Our target was a subtilisin-like protease fibronectin type-III domain-containing protein from Magnoliopsida.

The target sequence: MAIPSWENLSSNQGPSSFSFNRTVTNVGDANSSYEVEVVEPKRVSVMVKPITLEFTEMNQKKSYQVVFSKEGVGSLEFSEGHIKWYSGSKYEVRSPIAVIFKS

The starting nanobody, numbered sequentially along its chain: QVQLVESGGGLVQAEGSLRLSCLVSGDISNYQYIGWYRQAPGKQREFVARIYSRGRTKYADSVRGRFTISKDNSKKTLYLQMGSLQPEDTAVYYCRLQANSVYWGQGTQVTVSS

Folding the sequences together gives this model.
Amino acid sequence: MAIPSWENLSSNQGPSSFSFNRTVTNVGDANSSYEVEVVEPKRVSVMVKPITLEFTEMNQKKSYQVVFSKEGVGSLEFSEGHIKWYSGSKYEVRSPIAVIFKS
Amino acid sequence: QVQLVESGGGLVQAEGSLRLSCLVSGDISNYQYIGWYRQAPGKQREFVARIYSRGRTKYADSVRGRFTISKDNSKKTLYLQMGSLQPEDTAVYYCRLQANSVYWGQGTQVTVSS
Repeated sequence: MAIPSWENLSSNQGPSSFSFNRTVTNVGDANSSYEVEVVEPKRVSVMVKPITLEFTEMNQKKSYQVVFSKEGVGSLEFSEGHIKWYSGSKYEVRSPIAVIFKS
Repeated sequence: QVQLVESGGGLVQAEGSLRLSCLVSGDISNYQYIGWYRQAPGKQREFVARIYSRGRTKYADSVRGRFTISKDNSKKTLYLQMGSLQPEDTAVYYCRLQANSVYWGQGTQVTVSS
């Protein structure tokens, strides 16, 4: 699976959430299933839809949505996390997340 | 078809302890996390704690060190052990399951008296 290696976002007192889509390409086993785990930055909720990606052929493309929501108040201007996609113990793909809070 | 039922709320004195339970019924093959939120009168619902499907936990700053989230997969039950309770912890506590859909329980009242 190929996933973008870096995510940047800005969060403030305005919109409580925003989202974006990602398209990934299966470069591993033709038949594969990936599950998601998210380590959220501080004071940010990160929701991924769907939470599982199923591939039936090599080079198959699939999309998922990531929704960011502010989930707290604080003075931190910078916080890091990541999204991981796992296919059993064989494949693990990590996409970093960085947020900047502007109050 | 997924239902969440909270229990274990009640009245407790400050500095006391309470354990909340959330029974999950229905077919859940995959989920991102299950957790607890709370809403005090006149306030917005706020995050308290969550446990991810692979076991990682996350806590709100206001409860870290005092509350412990855990789950028992064989009983399909989520727990919140609440210690060193303060009056500001008074709220309705809700169980939330984050999967391809979002599921909420009906809530259980926790009241902490001084």

All structures and binding outcomes here were predictions, with no experimental measurement behind them.

The first mutant was p.Asn100Phe, and binding to the target held steady, per the model. In the nanobody's CDR3, Asn100 had rested on target Pro50 and hydrogen-bonded to the backbone of Ile51. Phenylalanine's ring could not make that bond and lay against target Lys49 instead, apparently an even trade. The starting design remained our baseline.

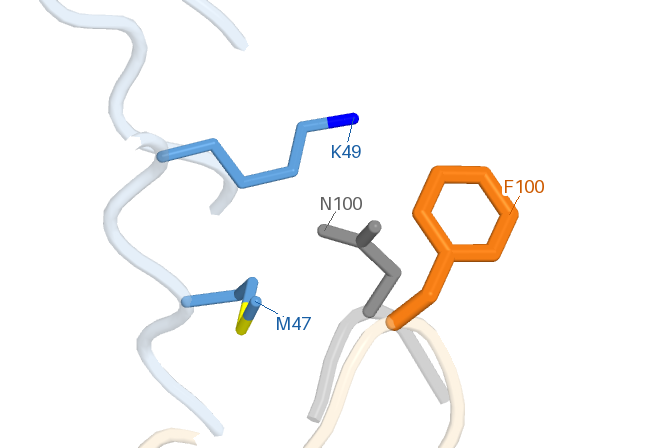
Here p.Asn100Phe is shown near target Met47 and Lys49, with the old binder laid onto the new pose, the old side chain gray, the new one orange and target residues blue. These views use one predicted model apiece and draw its polar contacts as dashes; the text goes by what most predictions agree on, which may be fewer bonds.

The p.Asn100Lys mutant looked, in prediction, like neither a better nor a worse binder than the baseline. Lysine gave up the asparagine's contacts and only brushed target Met47, while Lys58 in CDR2 gained packing on target Val39. At this stage Asn100 seemed replaceable, but the baseline stayed.

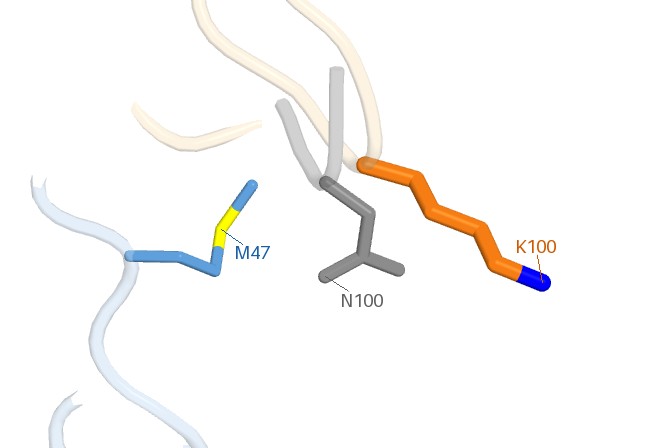
This view shows p.Asn100Lys near target Met47, with the old binder laid onto the new pose.

When p.Gln32Val/p.Gln98Val/p.Ala99Ile was introduced, predicted binding declined. Gln32 in CDR1 had hydrogen-bonded to the backbone of target Val46 and Val48, both in a strand. In CDR3, Gln98 had packed on target Met47 and Ala99 had grazed Ile51. Valine's side chain cannot hydrogen-bond, so position 32 was a suspect, but the mutant had no reliable pose to inspect.

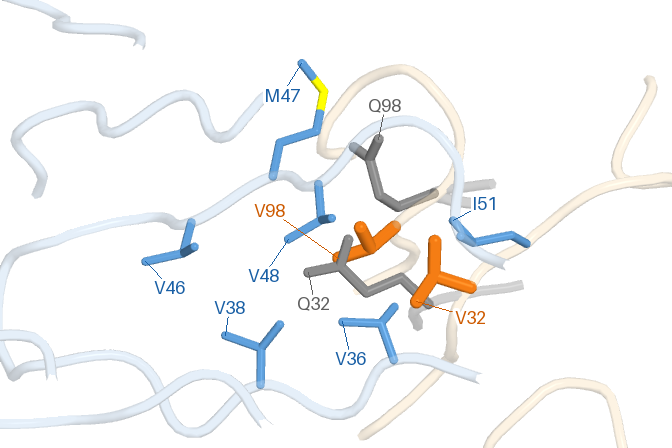
Here are p.Gln32Val and p.Gln98Val around target Val46, Met47 and Val48.

Next came p.Tyr31Ser/p.Gln32Arg/p.Tyr52Arg, and binding dropped, per the model, with no convincing placement on the target. Tyr31 in CDR1 had only skimmed target Ile51, but the arginines replaced both the backbone-binding Gln32 and CDR2's Tyr52, which had hydrogen-bonded to target Glu40. Positive charge might seem to suit a glutamate, yet hydrogen bonds also need the right reach and angle.

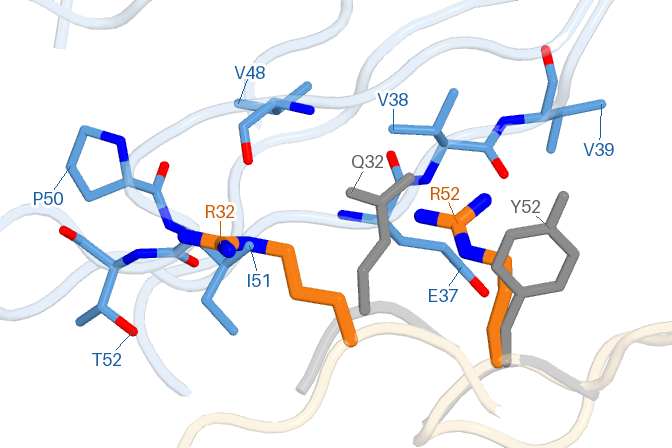
The mutant is laid onto the earlier pose to show p.Gln32Arg and p.Tyr52Arg near target Glu37, Val38 and Val48.

The p.Tyr52Arg/p.Arg54Lys/p.Gln98Arg mutant looked like a worse predicted binder than the baseline. It altered the partners of target Glu40 and Met47, along with CDR2's Arg54, which had lain against target Glu37 and Tyr86. Its pose was uncertain. Arginine at 52 had now appeared in two setbacks, though never alone.

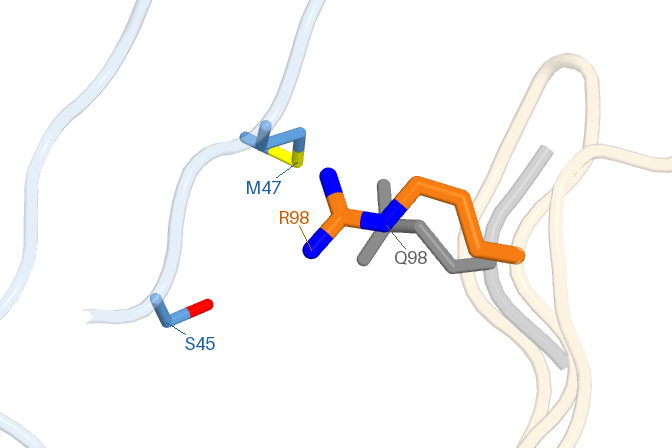
The mutant is laid onto the earlier pose to show p.Gln98Arg near target Ser45 and Met47.

When p.Asn30Ser/p.Arg56His/p.Lys58Gln was introduced, modelled binding held steady. CDR1 position 30 stayed at the fringe. In CDR2, His56 merely packed on target Glu37, where arginine had formed a salt bridge. Gln58 lost lysine's salt bridge to target Glu40 and its bond to the Val44 backbone. But the pose shifted, letting Tyr52 pack on target Val38 and Arg54 bond to the target's Gly88 backbone, which perhaps compensated. We still had our original baseline.

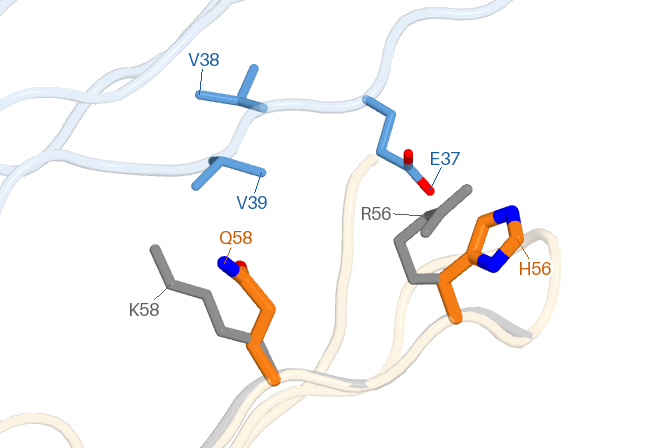
With the old binder laid onto the new pose, p.Arg56His and p.Lys58Gln appear beside target Glu37, Val38 and Val39.

Then came p.Tyr33Phe/p.Gln98Trp/p.Ser101Asp, and binding rose, per the model. In CDR1, Tyr33 had made no lasting contact, whereas phenylalanine packed on target Met47. Trp98 covered target Met47 and Val48 and hydrogen-bonded to the Val48 backbone. Rings suit methionine's flexible, greasy side chain, and tryptophan adds a donor. CDR3 position 101 stayed clear of the target.

The pose also moved, with Arg56 now bonding to the target's Val38 backbone and the backbone of Asn100 to target Lys49. No single mutation could claim the credit, and all three entered the baseline.

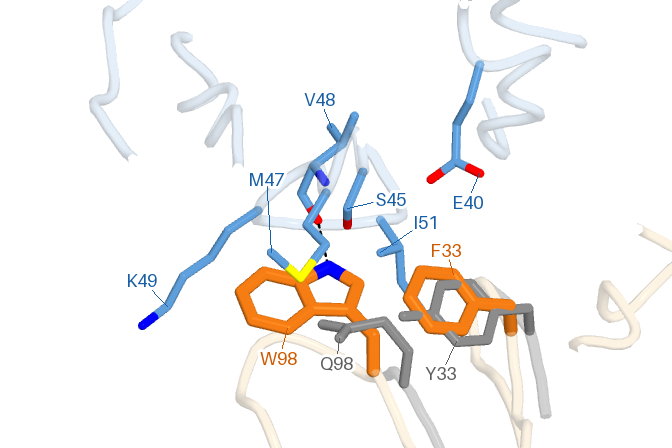
Here are p.Tyr33Phe and p.Gln98Trp around target Met47, Val48 and Lys49.

The p.Asn30Gly/p.Tyr31Leu/p.Phe33Tyr mutant looked like a far worse binder in prediction, and had no dependable pose. In the new baseline, Asn30 had packed on target Ile51 and hydrogen-bonded to Thr52, which glycine could not reproduce. Tyr31 had been marginal. Restoring the hydroxyl at 33 may have disturbed packing on target Met47, but we could not separate these effects.

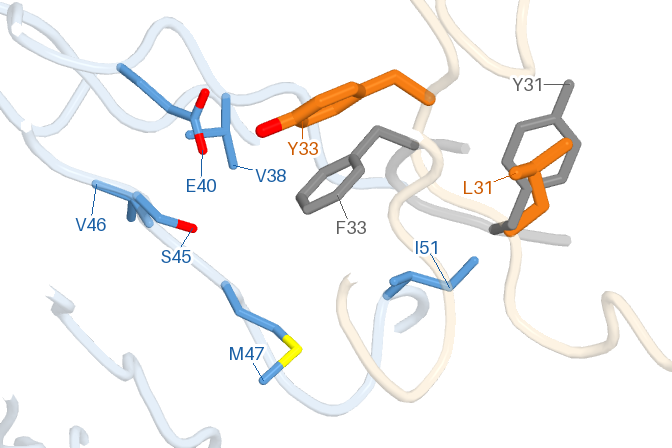
This view shows p.Tyr31Leu and p.Phe33Tyr near target Val46, Met47 and Ile51.

When p.Ala99Arg was introduced, predicted binding improved. Alanine and arginine alike only grazed target Ile51, so the contacts did not explain the gain. Arg99 joined the baseline.

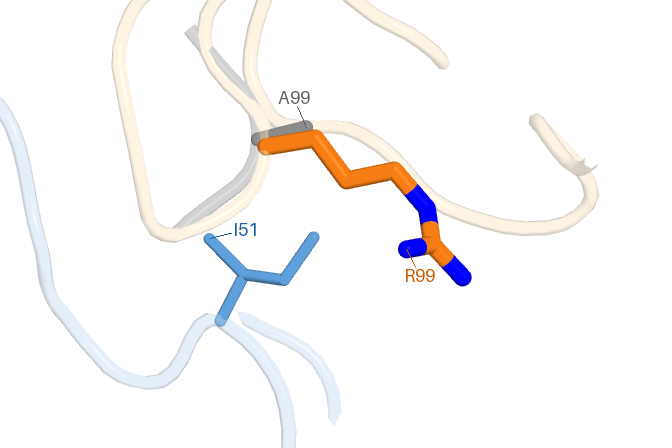
Here is p.Ala99Arg beside target Ile51.

We came to p.Arg54Leu, and binding dropped sharply, per the model. Arg54 had both packed against target Tyr86 and hydrogen-bonded to it. Leucine offered no polar group, and the mutant could not be placed with confidence. In this background, that bond may have helped seat CDR2.

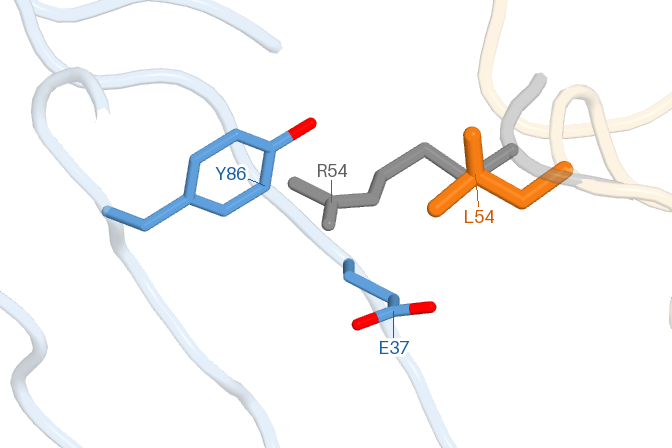
Here is p.Arg54Leu near target Glu37 and Tyr86.

The p.Arg54Val mutant looked like a worse predicted binder than the baseline, though less drastically so. The short valine packed on target Glu37 and lost Tyr86 altogether. The contacts did not tell us why it fared better than leucine.

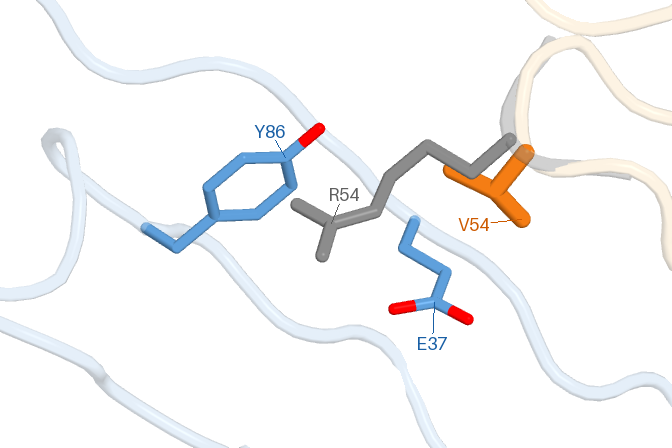
Here is p.Arg54Val near target Glu37 and Tyr86.

When p.Asn30Lys/p.Phe33Leu/p.Arg56Lys was introduced, computed binding declined steeply, leaving no trustworthy pose. Gone were the amide that bonded to target Thr52, the ring on Met47 and the arginine lying on Val39. Leucine kept the greasiness and Lys56 the charge, so shape may have mattered, unless position 30 was responsible.

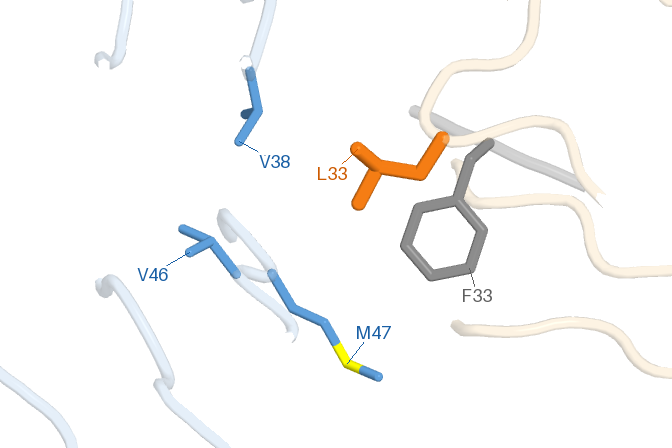
This view shows p.Phe33Leu near target Val38, Val46 and Met47.

With p.Asn30Ser/p.Arg54Thr/p.Asn100Thr, binding dropped a long way, per the model, and the pose was again unresolved. The original residues had hydrogen-bonded to target Thr52, Tyr86 and the Ile51 backbone, respectively. The replacements were still polar but shorter, and perhaps could not reach.

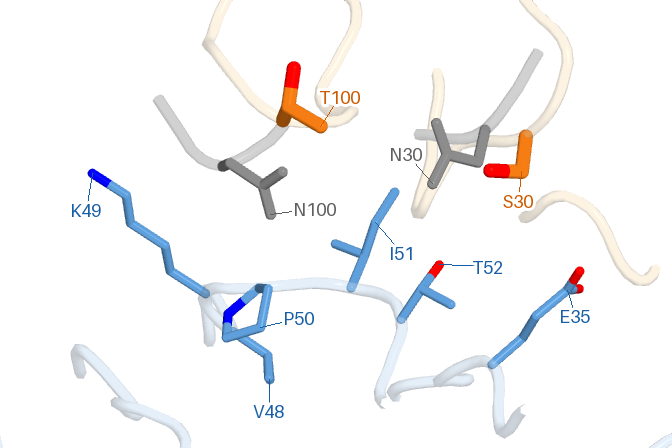
Here are p.Asn30Ser and p.Asn100Thr around target Lys49, Pro50, Ile51 and Thr52.

The p.Asn30Gly/p.Gln32Asp/p.Arg54His mutant looked like a far worse binder than the baseline in prediction, with no credible placement. It changed the partners of target Thr52, the Val46 and Val48 backbone, and Tyr86 all at once. Aspartate is shorter than glutamine and cannot donate to a backbone carbonyl, which plausibly contributed.

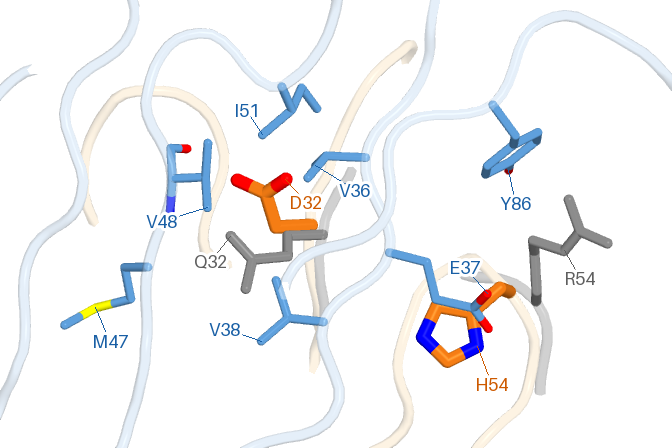
The mutant is laid onto the earlier pose to show p.Gln32Asp and p.Arg54His near target Glu37, Val48 and Tyr86.

When p.Ser53Trp/p.Arg54Leu/p.Val102Asp was introduced, predicted binding improved greatly. Leu54 packed on target Tyr86 without arginine's hydrogen bond. Beside it in CDR2, Trp53 lightly touched target Glu35 and Tyr86, where serine had made no lasting contact. CDR3 position 102 remained off the interface. Tyr52 gained packing on target Glu40, while Lys58 lost its salt bridge there and Asn30 its packing on target Ile51.

Remember that leucine at 54, alone, had been a severe setback, so one or both companions changed the picture. Perhaps Trp53 gave it a nonpolar neighbor, though the contacts could not rule out Asp102. All three went into the baseline.

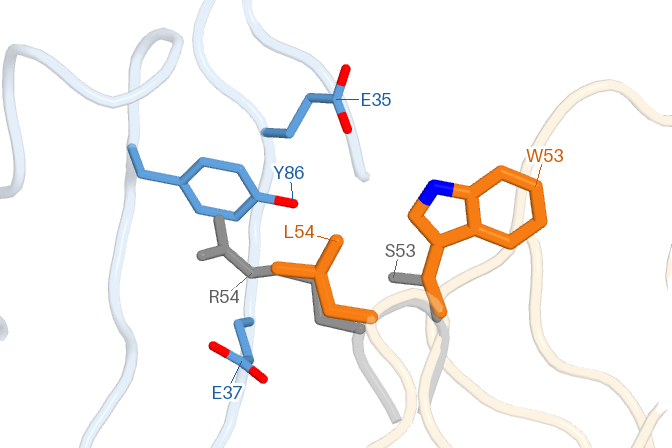
Here are p.Ser53Trp and p.Arg54Leu around target Glu35, Glu37 and Tyr86.

With p.Asn100Ile, binding dropped heavily, per the model. Asn100 had packed on target Pro50, bonded to the Ile51 backbone, and used its own backbone to bond to Lys49. Isoleucine only brushed Lys49. Tyr52 also lost its packing on target Glu40, although Lys58 regained its salt bridge and Trp98 reached Lys49. Position 100 had tolerated substitution at the start, so it may have become more demanding once CDR3 had settled against the target.

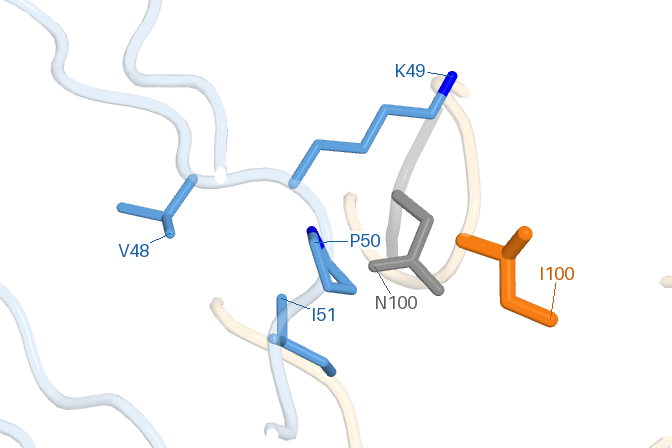
Here is p.Asn100Ile beside target Lys49, Pro50 and Ile51.

The best design overall was therefore p.Tyr33Phe/p.Ser53Trp/p.Arg54Leu/p.Gln98Trp/p.Ala99Arg/p.Ser101Asp/p.Val102Asp, predicted to bind far better than the start, with a confidently modelled interface.

Its sequence: QVQLVESGGGLVQAEGSLRLSCLVSGDISNYQFIGWYRQAPGKQREFVARIYWLGRTKYADSVRGRFTISKDNSKKTLYLQMGSLQPEDTAVYYCRLWRNDDYWGQGTQVTVSS

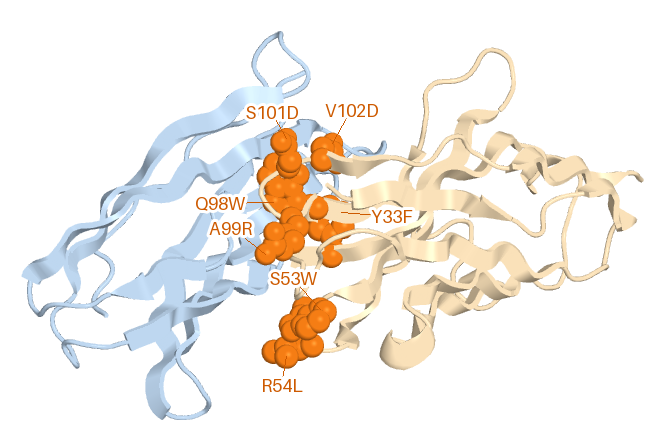
The whole final complex is shown with the target pale blue, the binder pale orange and side chains that differ from the start as orange spheres.

So what did this target want? The predictions favored aromatic packing on its Met47, supplied by binder Phe33 and Trp98, and hydrogen bonds to its backbone at Val46, Val48 and Ile51, supplied by Gln32, Trp98 and Asn100. They also kept partners for its acidic loops: Arg50 in CDR2 bridged target Glu40 and Glu71, Tyr52 bonded to Glu40, and framework Tyr37 and Phe47 met Glu71. Arg56 lay along target Val38 and Val39. Several of these roles were seen in the models but never tested singly.

Against target Tyr86, the predictions favored arginine at 54, or leucine when accompanied by Trp53 and Asp102. They also favored Arg99, for no visible reason. They disfavored an unaccompanied leucine or valine at 54, isoleucine at 100 in the improved interface, and every combination that replaced Gln32 or Tyr52.